# Refining a minibinder against UDP-N-acetylglucosamine kinase

The target was UDP-N-acetylglucosamine kinase from the Terrabacteria group.

Target sequence: MKNKGYEVQLALIATKPELSYLSTLIRYEELYILNPNQARATPKEHHDFIVNHLVDNTRQLEELAIFERIQIYQRDRSCVYDSKENTTSAAEVLQEYLFGKWSKVEEEMLKSGEERLKDLTNRNGC

Starting binder: MSFRKEYRAKDGTVAVAEYDPELEMLTLVIRSPDGRVRILMIHGADPDEPEREAEEALRFFLN

A model of the two together, with the target as the first chain:
């Protein structure tokens, strides 16, 4: 049944590792206000491990050759890869996106998030 | 804190959302009644609000 009458598409939503890590820190400070004794931050090393596996997992999925279409979106919902419009590997584009150049929008998100984190830290008396 | 929930639409579309905290990944498998399957993989999804993230993703990708 899984092998009959279906077309399979993959959509990956990803963000720069520094932005996603910053989001975990902001989440920690937001929870700290509600319950300071139970707020926990994600360790940086664990986050980096997950990000590196994301590229490998995407490569493995791509090598299965079961997807009619593969797309990569940013968290702002912009599409940065579409296999129907691009002959390169989705995993290569993902790696280049995650560890490559930053857009002006991404830089502004980083600065805005850092300001948010600073405000939260001051509010929590840190 | 695993999360798994099934969503059913009136047109027969069924989506299963599952959060894997080891991968920090929210995965939705969306099966349309015409046999199309769409897999959404959301890295960095909020581990404390996986249901909200899943519902927002469904609204975005099913518009």
């Amino acid at each position: 049944m899984k092998n009959k009458g279906y077309e399979v598409q993959l959509a990956l939503i990803a963000t720069k590792p520094e932005l996603s890590y910053l989001s975990t820190l902001i989440r920690y400070e937001e929870l700290y206000i509600l319950n300071p004794n139970q707020a926990r931050a994600t360790p940086k090393e664990h986050h980096d491990f997950i990000v590196n596996h994301l590229v490998d997992n995407t490569r493995q999925l791509e090598e299965l050759a079961i997807f009619e279409r593969i797309q990569i979106y940013q968290r702002d919902r912009s599409c940065v890869y579409d296999s129907k419009e691009n002959t390169t590997s989705a995993a290569e584009v993902l790696q280049e996106y995650l560890f490559g150049k930053w857009s002006k929008v991404e830089e502004e998100m980083l600065k805005s998030g850092e300001e948010r984190l600073k405000d939260l830290t001051n509010r929590n008396g840190c | 804190m695993s999360f798994r929930k099934e969503y059913r639409a009136k047109d027969g579309t069924v989506a299963v959302a599952e959060y894997d905290p080891e991968l920090e990944m929210l995965t939705l498998v969306i099966r349309s009644p015409d046999g199309r399957v769409r897999i959404l993989m959301i890295h960095g999804a909020d581990p404390d609000e996986p249901e909200r993230e899943a519902e927002e993703a469904l609204r975005f990708f099913l518009n």

All structures and binding effects were computed, not measured.

## Round 1: L23Y, S32K, H43N

Together, the binder replacements L23Y, S32K and H43N were predicted to boost binding. Loop residue L23 had only grazed target I50, whereas Y23 rested against target H53. On strand 4, N43 kept histidine's contacts with target I13 and L54, lost a hydrogen bond to target R75 and bonded its side chain to the target's T15 backbone. Position 32 made no lasting contact either way. This design became the parent for subsequent replacements.

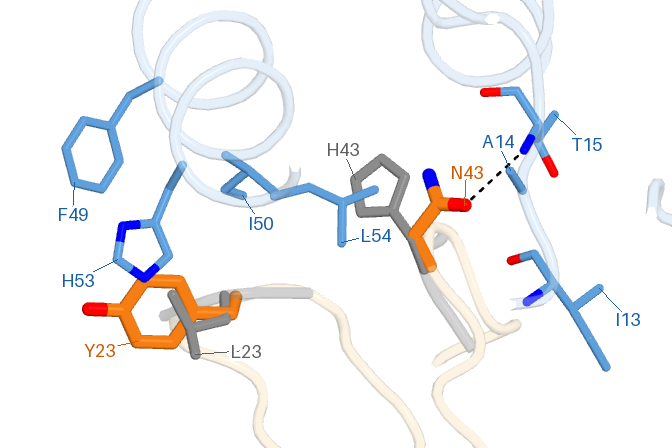
H43N and L23Y near target I13, T15, H53 and L54, with old side chains gray, new ones orange and target residues blue. Throughout, dashed lines are the polar contacts of just the one model drawn; a bond that most other predictions lack is treated as absent in the text.

## Round 2: N43K

N43K made the modelled interaction much weaker. Lysine still touched target L54 but lost the hydrogen bonds to target I13 and T15. A long, charged side chain probably fitted poorly where a short amide had met the target backbone. The parent kept N43.

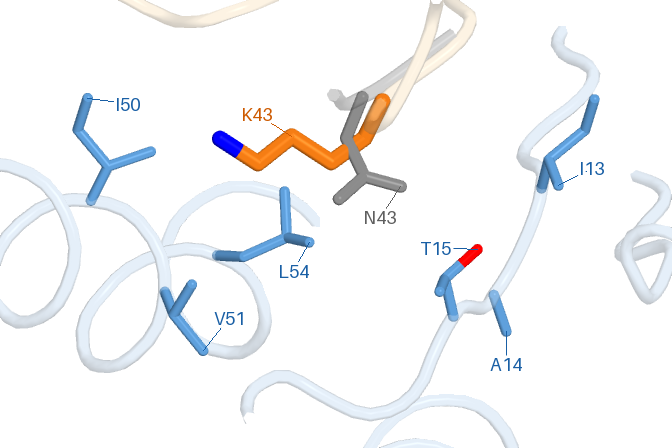
N43K near target I13, T15 and L54.

## Round 3: R36A, E56D

R36A and E56D left predicted binding essentially unchanged and were not adopted. Before and after, position 36 on strand 4 merely brushed target E7, as did helix position 56 with target R77. Neither pairing of opposite charges appeared to contribute much.

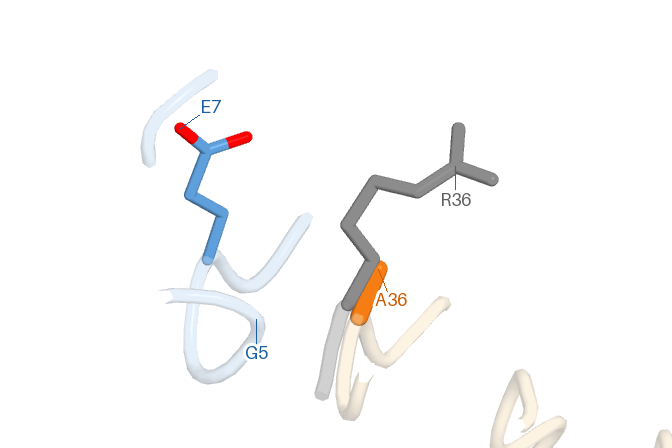
R36A beside target G5 and E7.

## Round 4: Y23E, L40F

Y23E with L40F was predicted to destabilize the complex. E23 gave up tyrosine's packing against target H53 and only skimmed target I50 and N57. On strand 4, F40 met target A11 more fully than leucine had. Losing the tyrosine ring may have outweighed that gain, and the parent stood.

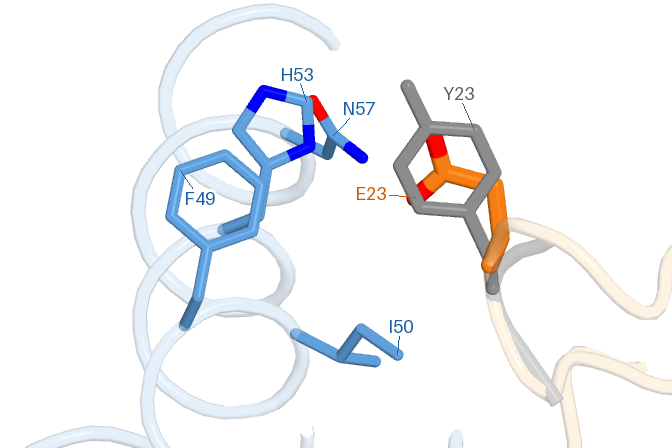
Y23E near target F49, I50, H53 and N57.

## Round 5: M25I, F61L

With M25I and F61L, the modelled interaction got stronger. Position 25 on strand 3 remained in marginal contact with target L54. In the binder's helix, F61 had lain against target A11, I13 and Y73, while its leucine successor made no lasting contact. Binder L40 now settled against target A11, L12 and I13, so removing the ring may have made room for it. Both replacements entered the parent.

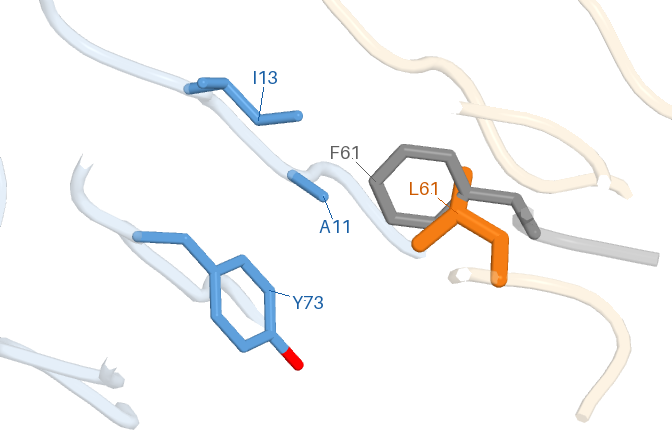
F61L facing target A11, I13 and Y73.

## Round 6: M41R, E53Q, A57M

M41R, E53Q and A57M were predicted to destabilize the complex severely and were discarded. M41 on strand 4 had nestled against target L12 and L61. In the helix, E53 had formed a salt bridge with target R75, and A57 had no stable contact. The variant could not be placed reliably, leaving its contacts unknown. Putting a charge among leucines and removing a salt bridge were both plausible causes.

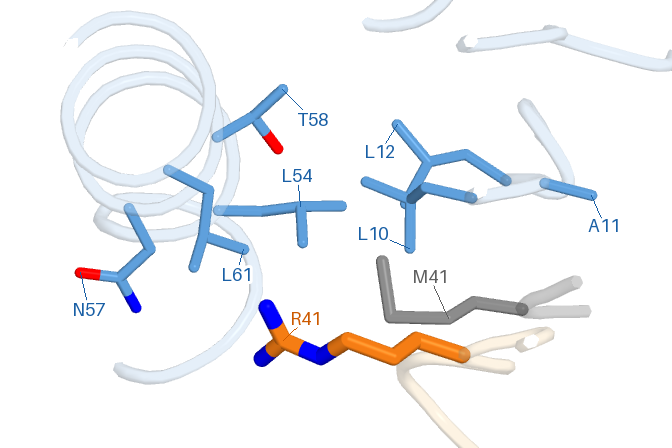
M41R among target L10, L12, L54 and L61.

## Round 7: L40I

L40I alone was predicted to stabilize the complex. Leucine had touched target A11, L12 and I13, while isoleucine touched just I13. However, binder M41 gained packing against target L10, and binder N43 and G44 gained backbone hydrogen bonds to target R75. Beta-branched residues favor strands, so isoleucine may have positioned its neighbors better. It joined the parent.

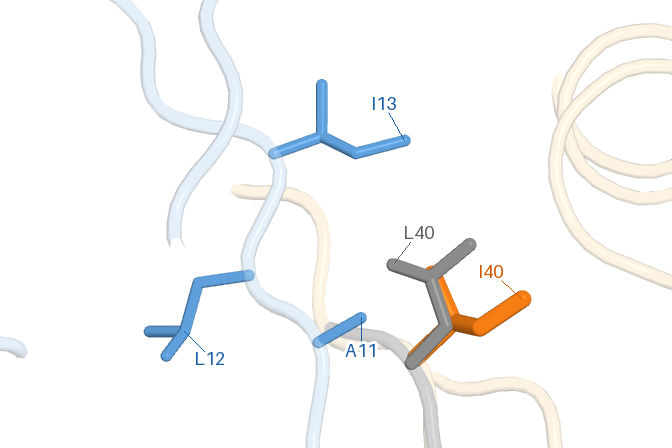
L40I beside target A11, L12 and I13.

## Round 8: N43H

The reversion N43H was predicted to diminish binding. Histidine retained the contacts with target I13 and L54 but lost those with target T15 and R75. A new salt bridge from binder D46 to target R27 apparently did not compensate. This isolated the benefit of asparagine, which stayed in the parent.

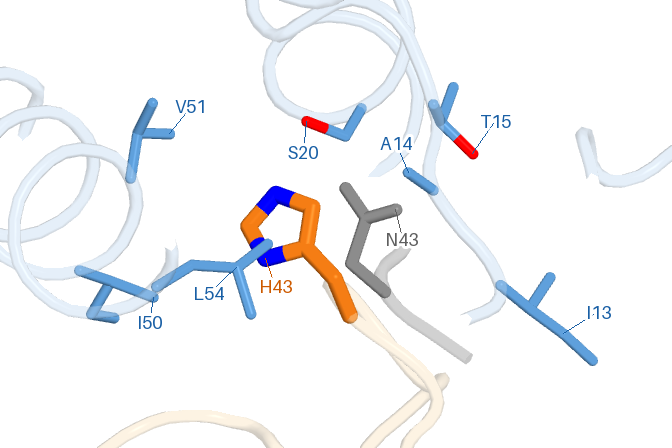
N43H near target I13, T15 and L54.

## Round 9: I40M

The modelled interaction became far weaker with I40M. Methionine reached target A11 as well as I13, but binder N43 lost its packing against target T15, and binder G44 its bond to target R75. The flexible, unbranched chain may have supported the strand less well. The parent retained I40.

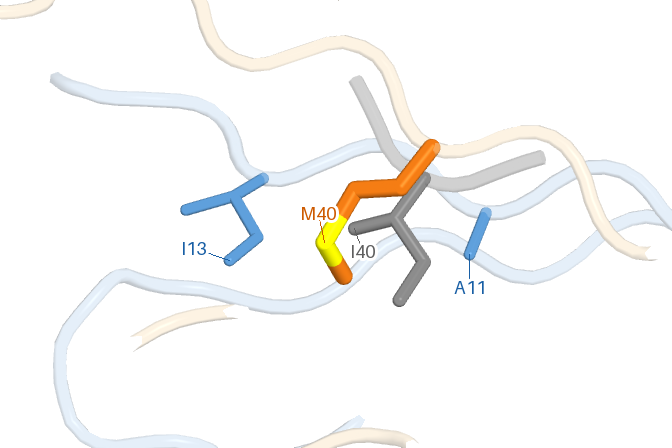
I40M beside target A11 and I13.

## Round 10: S2N, R36S, R38L

S2N, R36S and R38L made little difference to predicted binding. Loop position 2 stayed out of the interface, and S36 moved into closer contact with target E7. On strand 4, L38 kept arginine's packing against target Q9 but lost its hydrogen bond to target Q71, suggesting that bond was dispensable. The parent was unchanged.

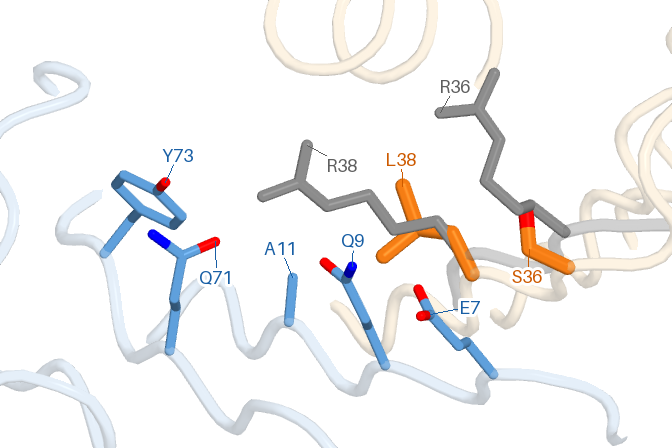
R38L and R36S near target E7, Q9 and Q71.

## Round 11: R36P, R38Q, I40Q

R36P, R38Q and I40Q were predicted to diminish binding sharply. P36 gained packing against target E7 and Q9, Q38 only grazed target Q9 and A11, and Q40 still touched target I13. Proline can disrupt strands, and glutamine lacks isoleucine's nonpolar branching, so either could have been responsible. None was kept.

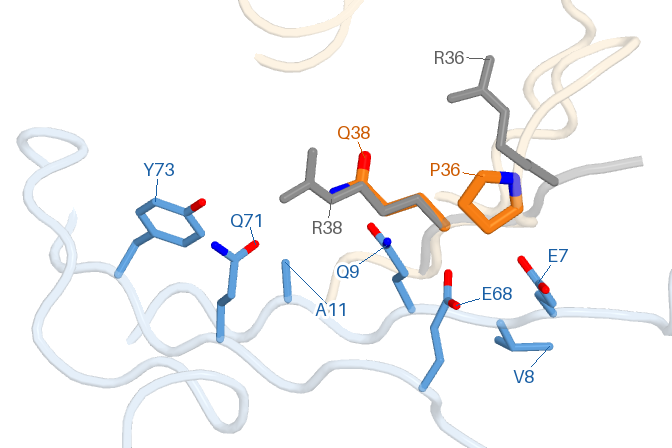
R38Q and R36P near target E7, Q9, A11 and Q71.

## Round 12: R38H, M41F, F60D

Combining R38H, M41F and F60D greatly weakened the modelled interaction. H38 lost the bond to target Q71, while F41 preserved backbone pairing and added target L12 and L61 to its contacts. Helix residue F60 had covered target I13, Y73 and R77, but D60 offered only a salt bridge to that arginine. Lost nonpolar packing was a likely cause, though not an isolated one. The parent stood.

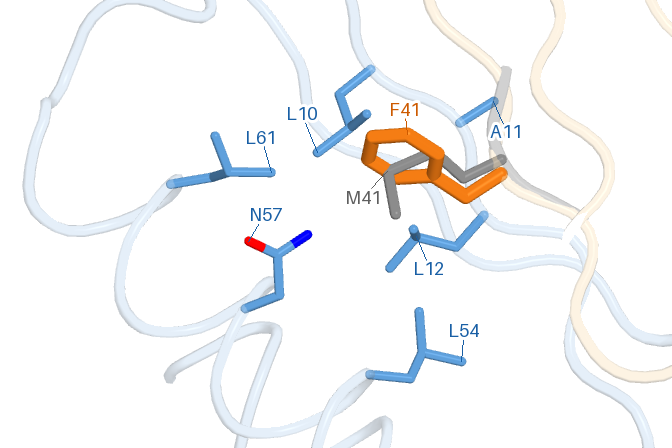
M41F among target L10, L12 and L61.

## Round 13: P47Q, F60Q

P47Q and F60Q were predicted to destabilize the complex substantially, and neither was retained. In the loop, Q47 lost proline's contact with target R27. Q60 still reached target R77 but not I13 or Y73. This again suggested a role for phenylalanine, although losing the rigid proline could also have mattered.

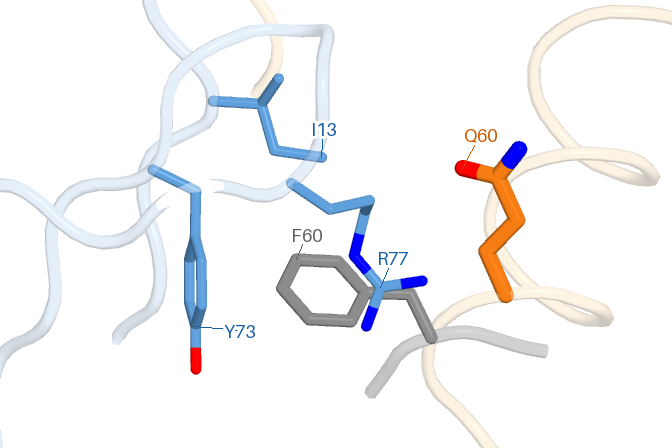
F60Q facing target I13, Y73 and R77.

## Round 14: Y23R, N43V

The modelled interaction got weaker with Y23R and N43V. R23 lost tyrosine's contacts with target F49 and H53. The binder shifted, and V43 paired with target A11 and I13 and leaned on target L12 and L54, leaving target T15 and R75 behind. Valine's lack of a hydrogen-bonding side chain may have encouraged the slip. Both replacements were dropped.

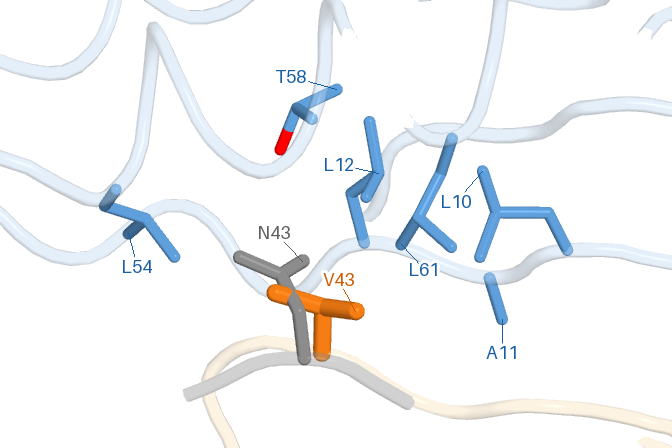
N43V near target A11, L12 and L54, with the old binder overlaid on the new pose.

## Round 15: G35Q, V37I, F60Y

G35Q, V37I and F60Y were predicted to diminish binding. On strand 4, Q35 and I37 both gained contact with target Y6, and Q35 added backbone pairing with target E7. Y60 kept target R77 but lost target I13 and Y73, perhaps because its hydroxyl suited that patch poorly. The parent was retained.

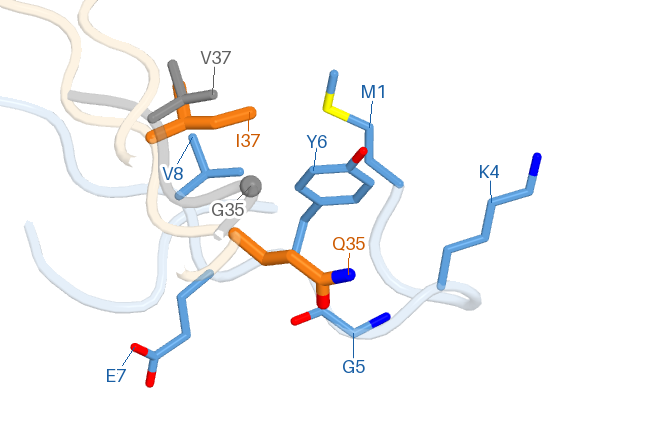
V37I and G35Q beside target Y6, E7 and V8.

## Round 16: E24M, R38K

After E24M and R38K, the modelled interaction was about as strong as before. On strand 3, M24 traded glutamate's hydrogen bond to target T42 for packing against target T24 and H47, while keeping target I50. K38 lost the bond to target Q71, and binder N43 and G44 lost theirs to target R75. Gains and losses may have cancelled, and neither replacement was adopted.

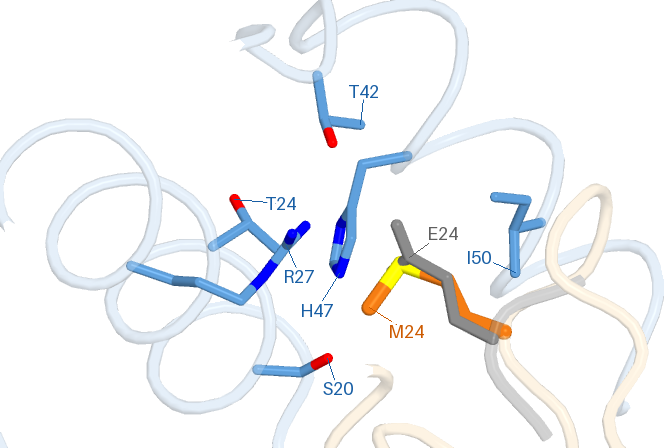
E24M near target T24, T42, H47 and I50.

## What the predictions favor

The best design came from round 7 and carried L23Y, M25I, S32K, L40I, H43N and F61L. Its modelled interaction was far stronger than the starting binder's, with a confidently predicted interface.

Final binder: MSFRKEYRAKDGTVAVAEYDPEYEILTLVIRKPDGRVRIIMINGADPDEPEREAEEALRFLLN

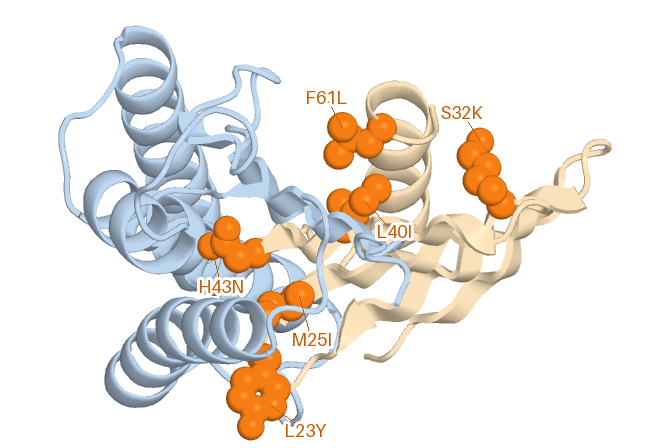
The final complex, with the target pale blue, the binder pale orange and side chains that differ from the start as orange spheres.

The predictions favor a binder strand whose V37, I39, M41 and N43 pair with the target backbone from E7 to I13. Single replacements gave the clearest preferences: branched isoleucine at 40 over leucine or methionine, and asparagine at 43, bonding to target T15, over histidine or lysine.

Combined replacements point more tentatively to an aromatic ring at binder position 23 for target F49 and H53, an uncharged, nonpolar residue at 41 for the target's leucines, and an acid at 53 for target R75. They also favor phenylalanine at binder position 60 beside a smaller leucine at 61, both of which touched target I13 and Y73 in the final model.

Binder positions 24, 36 and 38 appeared more tolerant. The predictions argue against charge at 23 or 41, polar groups at 60 and possibly proline in the pairing strand. Extra packing was no guarantee of better predicted binding, particularly when hydrogen bonds around binder N43 and G44 were lost.